Substitutions in a minibinder against a DUF4280 protein

The surface that this binder covered was built almost entirely from loops, rich in proline and other nonpolar residues. It belonged to a DUF4280 domain-containing protein from Negativicutes, of which the sequence below may be a single domain. The gains and losses in binding described here, like the structures, were a computer model's predictions and not experimental observations.

Target sequence: MSKEYMTAMAMIKCSGATAPVPIPIQCPISHGVISCKTHLPLLNANDHIPLTNIMAFGTCKLIPPTPAGPAPCVPAIIMAWKSCDMHYFVGGAPALTKDSFLTCTFGGTIKFQ

Starting binder, 94 residues: GNVRGYEIYPIRLKKKPVPAFLIEKDGKLRARAVFAKDENGNYVIMYFEFDKNGNPVRAIEVPLSKERAERVLDEKTRREAFAEIFEDILKMLQ

At the start, the binder laid its strands across the target's loops. Binder Phe48 sat against the target's Pro50, Val74, Pro75 and Ala76, while binder Met46 continued along Ala76, Ile77 and Ile78. Binder Leu13 and Val34 met the target's Phe106, and binder Arg32 hydrogen-bonded to the backbone of target Pro72. Binder Glu39 bonded to the backbone of target Ala80 and formed a salt bridge with target Lys82.

Each variant carried one or two substitutions in the binder and was compared with the incumbent, the best design up to that point.

The first variant, G54V, was predicted to be advantageous. Gly54, in a binder loop, had only grazed the target's Pro72, whereas valine packed against it. Glycine has no side chain, so the gain probably came from supplying a nonpolar surface to cover the proline ring. This variant became the incumbent.

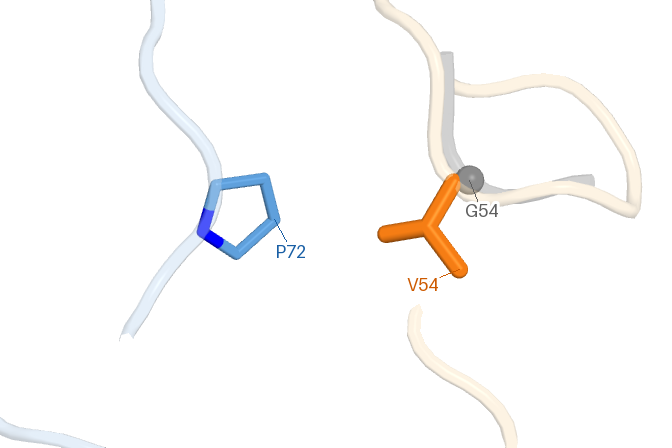
G54V beside target Pro72, with the old residue in gray, the new side chain in orange and the target in blue. These views use one predicted model apiece and draw its polar contacts as dashes; the text follows the consensus of the predictions, so the two can differ.

V34L+V44Y was predicted to be severely damaging and was dropped. On binder strand 4, Leu34 kept valine's contacts with the target's Thr105 and Phe106 and added Ala76. On strand 5, Tyr44 pressed against target Ile78, which valine had only brushed, but binder Asp38 lost its contact with that residue. The larger side chains may have crowded the interface, though neither could be blamed individually. Added contacts evidently did not guarantee a better fit.

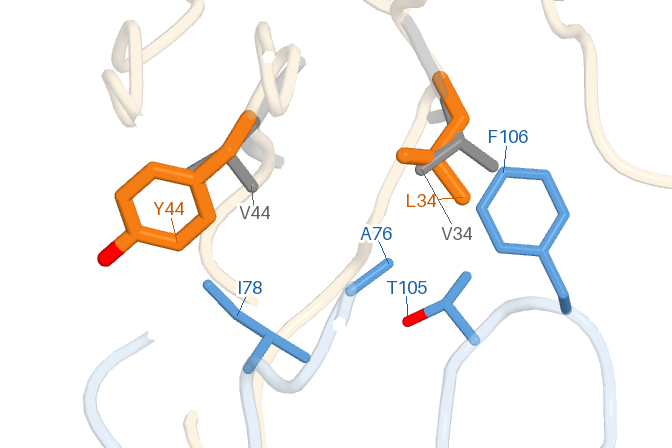
V34L+V44Y with target Ala76, Ile78, Thr105 and Phe106.

Computed binding went up with L22H+R32I. Leu22, on binder strand 3, had made no lasting contact, while histidine hydrogen-bonded to the backbone of target Pro64. On strand 4, Arg32 had been lying against the target's Ile63, Val74 and Phe106 and bonding to the Pro72 backbone; isoleucine simply packed against Pro72 and Val74. Binder Ile11 also regained its starting contact with target Pro64. The new hydrogen bond, the removal of a charge from nonpolar surroundings, or both could have helped. The pair was carried forward.

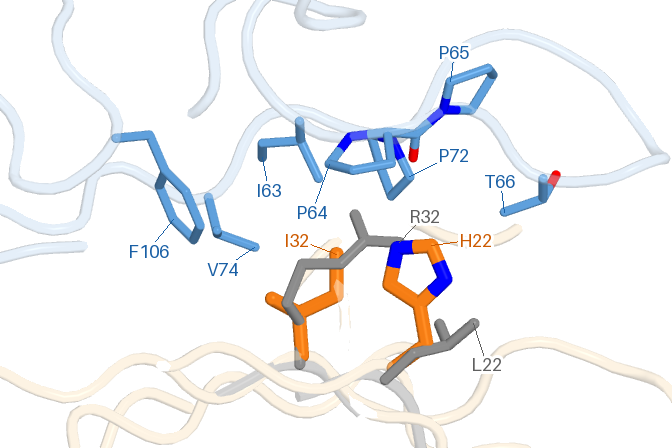
L22H+R32I with target Ile63, Pro64, Pro72, Val74 and Phe106.

A36G+M46I was predicted to diminish binding, so the incumbent stayed. Glycine on binder strand 4 gave up most of alanine's contact with target Ile78. On strand 5, Ile46 still touched the target's Ala76 and Ile78 but lacked methionine's reach to Ile77. Binder Val44 moved against Ile78, yet binder Asp38 left it and His22 lost its hydrogen bond. Both substitutions thinned the cover over one hydrophobic stretch, a plausible cause of the decline.

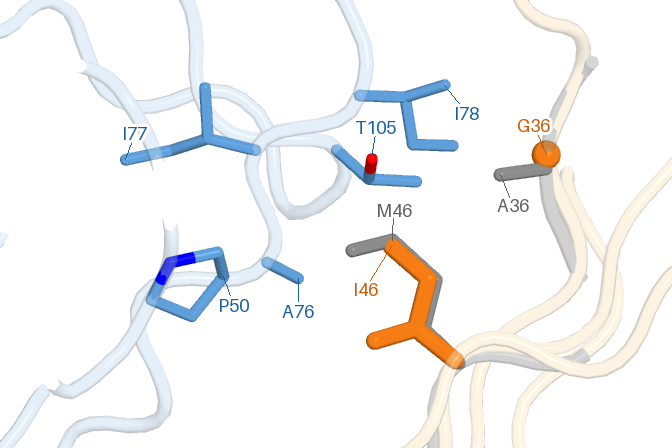
A36G+M46I with target Ala76, Ile77 and Ile78.

The next variant, E24F+F50L, was predicted to boost binding. Glu24 on binder strand 3 had no stable partner, whereas phenylalanine rested on the target's Thr66. On strand 5, Leu50 kept the old ring's contact with target Pro72 but not with Val74, and binder His22 now packed against target Pro64 as well as bonding to it. Either the added ring or a better fit of the smaller leucine might have been responsible. This became the new incumbent.

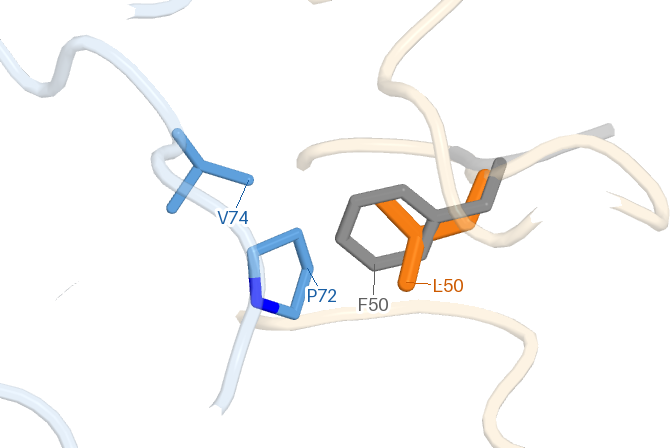
The F50L substitution with target Pro72 and Val74.

K37F was predicted to be tolerated, without any gain, and was not kept. Lysine and phenylalanine alike, on binder strand 4, only skimmed the target's Ile78 and Met79, so the extra hydrophobic surface apparently had little to cover. Elsewhere, binder Lys15 stopped packing against target Gly107, at no evident cost.

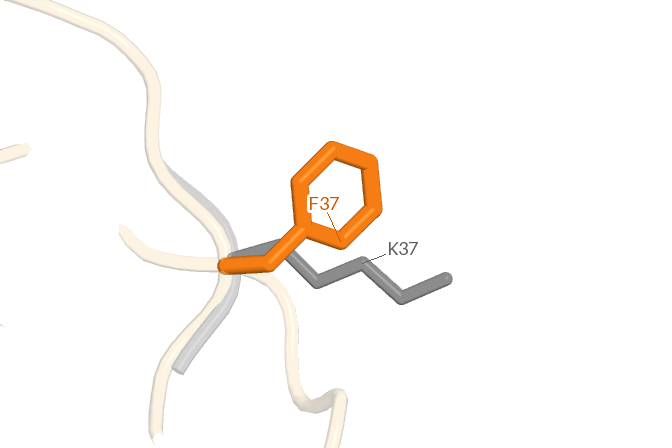
K37F, with no target residue near enough to be drawn.

With H22Y+V34I, computed binding held about level. Binder Tyr22 preserved the hydrogen bond to the target's Pro64 backbone, while its ring lay against Ile63 and Thr66 instead of Pro64. Binder Ile34 met target Thr105 and Phe106 just as valine had, perhaps because both are branched close to the backbone. The binder's Lys15 and Leu29 lost contact with target Gly107 and Thr66, respectively. The incumbent remained.

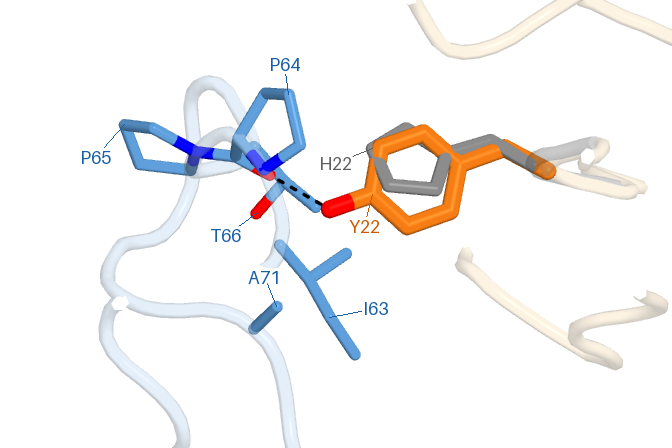
The H22Y substitution with target Ile63, Pro64 and Thr66.

E39M+R58I was predicted to be harmless but no improvement, and was set aside. In a binder loop, Met39 kept glutamate's contact with target Met79 and gave up the hydrogen bond to the Ala80 backbone, suggesting that this bond was dispensable. On strand 6, Ile58 stayed at the fringe of target Leu51, as arginine had.

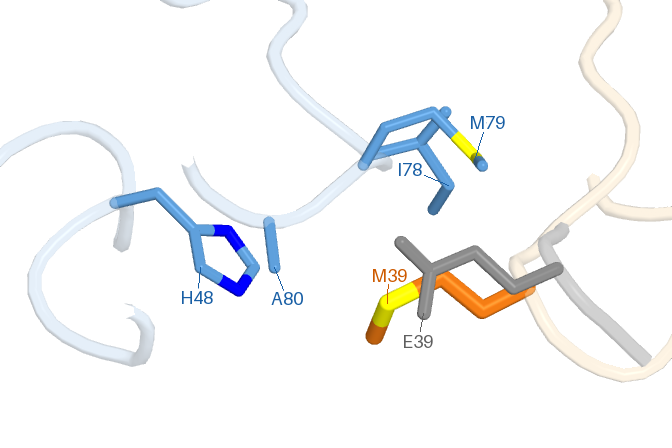
The E39M substitution with target Met79 and Ala80.

K15R+V18I, both in binder loop positions, left computed binding essentially unchanged and was not adopted. Lys15 had lain against the target's Leu62 and Gly107 and bonded to the Gly107 backbone; arginine held no consistent contact, and binder Lys16 also left Gly107. Meanwhile, Ile18 reached target Thr105, which valine had hardly touched. Either the changes offset each other or these contacts mattered little.

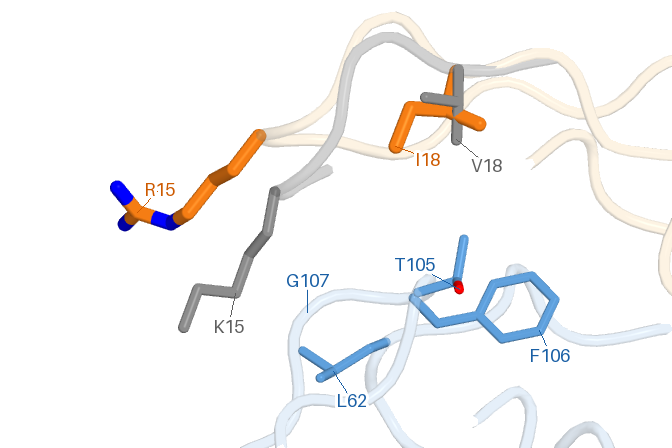
K15R+V18I with target Leu62, Thr105, Phe106 and Gly107.

Computed binding went down sharply with R12D+F48L, which was rejected. Binder loop residue 12 only brushed target Pro64, whether arginine or aspartate. On strand 5, however, Phe48 had spanned the target's Pro50, Val74, Pro75 and Ala76, and leucine retained only Val74. Binder His22 also stopped packing on target Pro64, and Met46 lost Ile77. Aromatic rings stack well against prolines, so losing the ring seemed the likelier cause, although the charge reversal could have contributed.

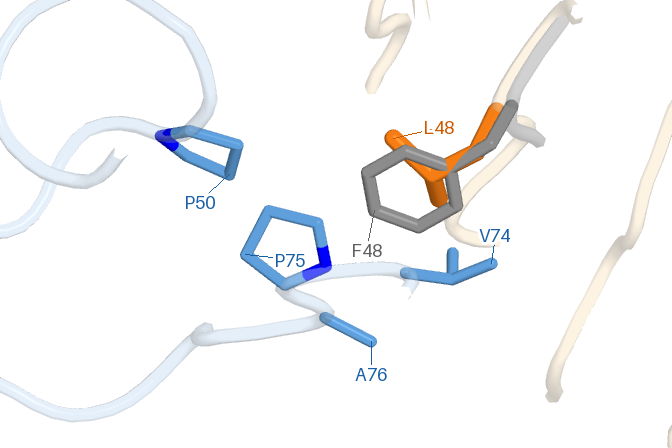
The F48L substitution with target Pro50, Val74, Pro75 and Ala76.

L13A+F48L was predicted to be very harmful and was discarded. Binder Leu48 again touched only target Val74, while Ala13, in a binder loop, was too short to keep leucine's hold on target Phe106. Binder Ala20 picked up Phe106, but His22 lost both its bond and its packing with target Pro64, and Lys16 left target Gly107. Two large losses sharing F48L pointed to the phenylalanine as an anchor, though that substitution was never tested alone.

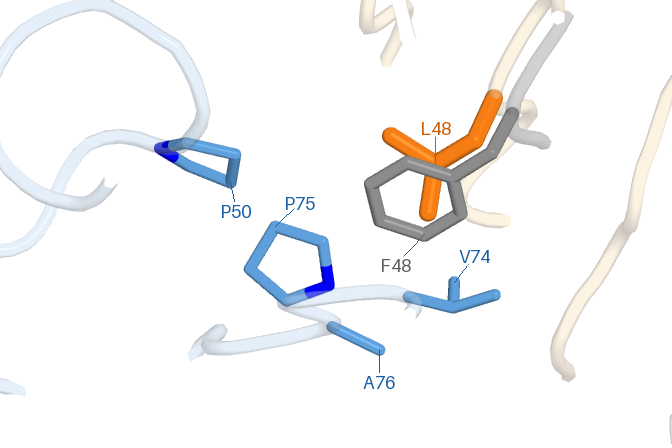
F48L, from the L13A+F48L variant, with target Pro50, Val74, Pro75 and Ala76.

K16L+R58F made little difference to computed binding, and the incumbent stood. Binder loop residue 16 exchanged lysine's contact with target Gly107 for leucine's with Phe106, and neighboring Lys15 stopped packing on Gly107. Binder Phe58, despite its size, came only into glancing contact with target Leu51. Making these positions hydrophobic seemed to offer no net benefit.

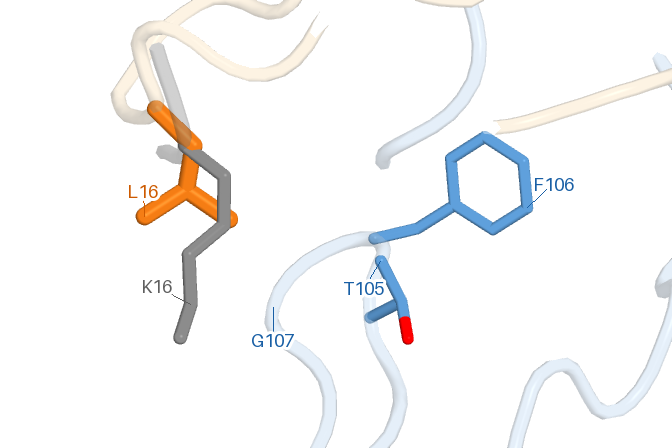
The K16L substitution with target Thr105, Phe106 and Gly107.

The single substitution K16R was predicted to be neutral and was not retained. Arginine preserved the binder loop's positive charge and sat against target Gly107 as lysine had. Binder Lys15 again lost its packing there, further evidence that this contact contributed little.

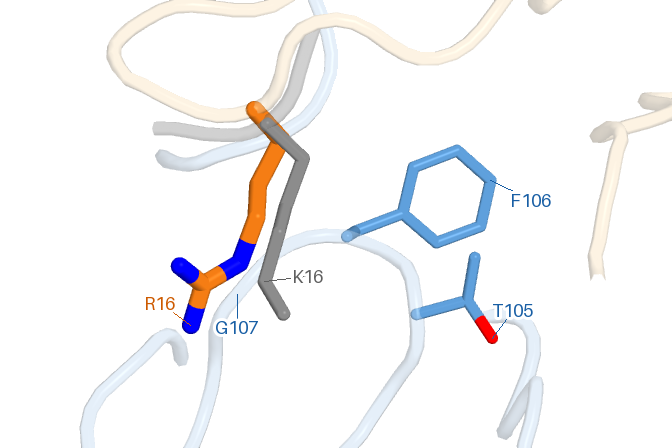
K16R with target Thr105, Phe106 and Gly107.

For L29I, the prediction was a tie with the incumbent, which stayed in place. Leucine on binder strand 4 had touched the target's Thr66 and Pro72, and isoleucine kept only Thr66, while binder Phe24 gained target Pro67. One nonpolar contact with a proline may simply have replaced another.

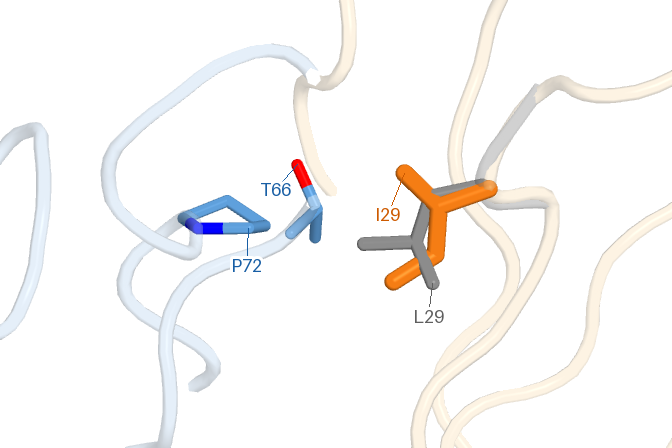
L29I with target Thr66 and Pro72.

I11T+E39K was predicted to diminish binding greatly and was abandoned. In one binder loop, the smaller, polar Thr11 lost isoleucine's contact with target Pro64. In another, Lys39 still touched target Met79 but no longer bonded to the Ala80 backbone. Binder Tyr6 and Ile8 moved onto target Pro64 and Phe106, while Leu13 left Phe106 and Lys15 and Lys16 left Gly107.

Since Met39 had lost the same hydrogen bond without apparent penalty, that loss was an unlikely explanation. Rearrangement around binder residue 11, or a positive charge placed near target Lys82, was more plausible, but the two could not be separated.

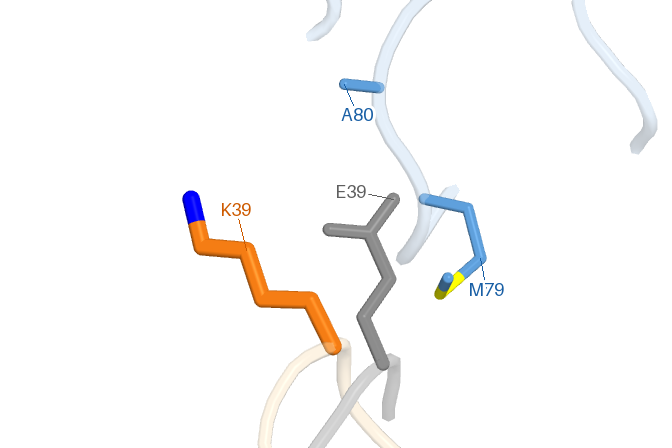
The E39K substitution with target Met79 and Ala80.

K16Q+H22Y was predicted to be tolerated, with no advantage to justify keeping it. Binder Gln16 touched target Phe106 as well as Gly107. Binder Tyr22 again kept the bond to the target's Pro64 backbone and moved its packing to Ile63 and Thr66, while binder Lys15 and Leu29 lost Gly107 and Thr66 as before. Either hydrogen-bonding ring appeared adequate at position 22.

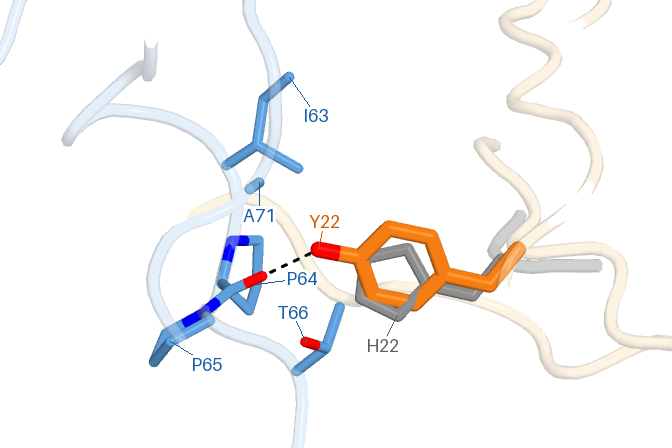
H22Y, from the K16Q+H22Y variant, with target Ile63, Pro64 and Thr66.

Computed binding scarcely moved with V54L, so valine stayed. Both side chains reached from the binder loop to cover target Pro72. Taken with G54V, this suggested that having a nonpolar side chain there mattered more than its exact size.

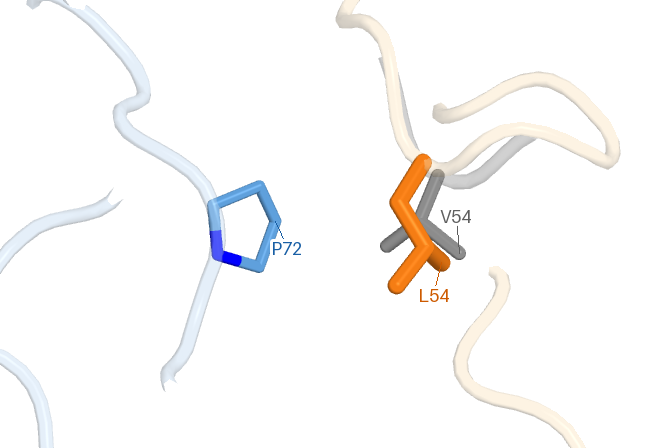
V54L beside target Pro72.

K14I+R58L was predicted to be harmless, brought no gain and was passed over. Binder loop residue 14 had no persistent target contact as lysine or isoleucine, and binder Leu58 remained marginal to target Leu51. Hydrophobic side chains presumably added little where they could not be buried.

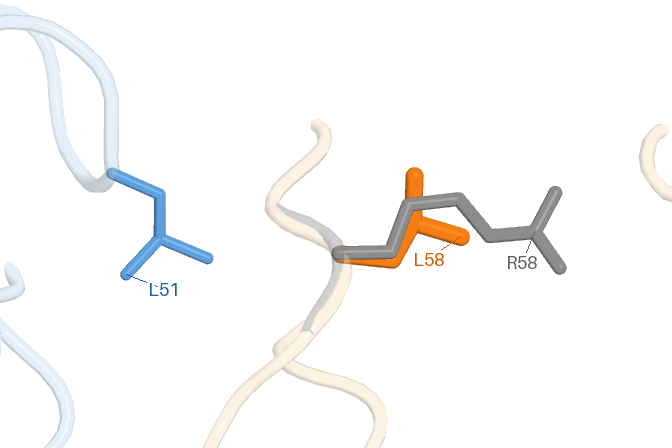
The R58L substitution beside target Leu51.

F24E+F35T left computed binding about where it was and did not displace the incumbent. Restoring glutamate on binder strand 3 removed the contact with target Thr66. On strand 4, Thr35 only grazed target Thr105, as phenylalanine had, and binder Val44 gained contact with target Ile78. The apparent dispensability of Phe24 hinted that F50L had supplied the earlier gain, although F35T could have masked a loss.

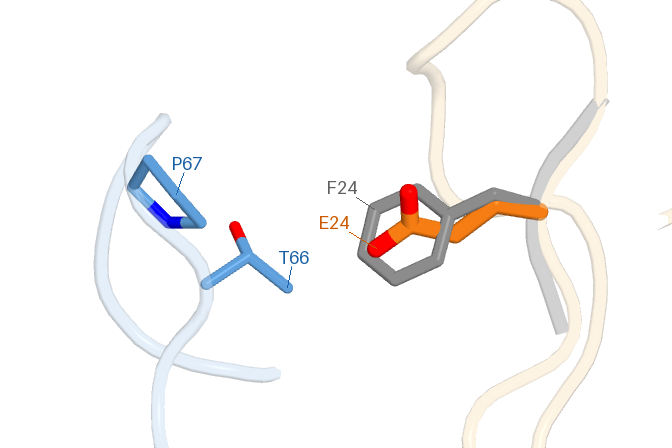
The F24E substitution with target Thr66 and Pro67.

The best design overall was therefore L22H+E24F+R32I+F50L+G54V. It was predicted to bind far better than the starting design, and its interface was modelled with confidence.

Final binder: GNVRGYEIYPIRLKKKPVPAFHIFKDGKLRAIAVFAKDENGNYVIMYFELDKNVNPVRAIEVPLSKERAERVLDEKTRREAFAEIFEDILKMLQ

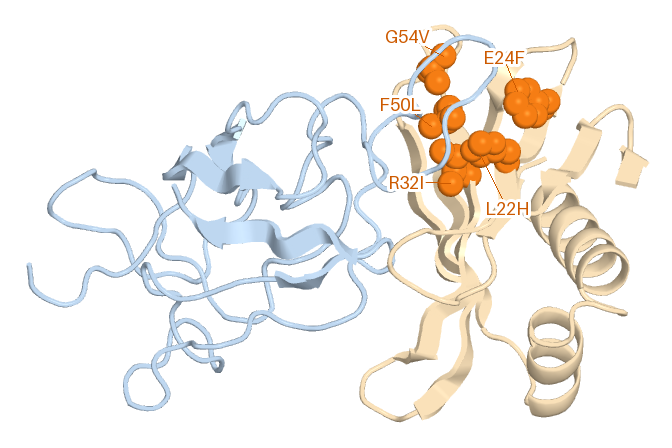
The final complex, with the target in pale blue, the binder in pale orange and the side chains that differ from the start as orange spheres.

The predictions favored a binder that covered the target's proline-rich loops with well-fitted nonpolar side chains. The apparent core was an aromatic ring at binder position 48, over target Pro50 and Val74 to Ala76, with a long, flexible methionine at 46 along Ala76 to Ile78 and alanine at 36. Around target Pro72, they favored aliphatic residues: valine or leucine at binder position 54, isoleucine at 32 and leucine at 50. Target Pro64 was served by a hydrogen-bonding histidine or tyrosine at binder position 22 and isoleucine at 11, and target Phe106 by leucine at 13 and valine or isoleucine at 34. Only position 54 showed an isolated gain, so these other preferences rested on paired substitutions.

The predictions argued against shrinking binder residue 48, trimming 36 and 46 together, enlarging 34 and 44 together to leucine and tyrosine, and combining threonine at 11 with lysine at 39. Extra hydrophobic surface at binder positions 14, 16, 37 and 58 brought no computed benefit. It was favored where it could settle closely against the target without crowding its neighbors.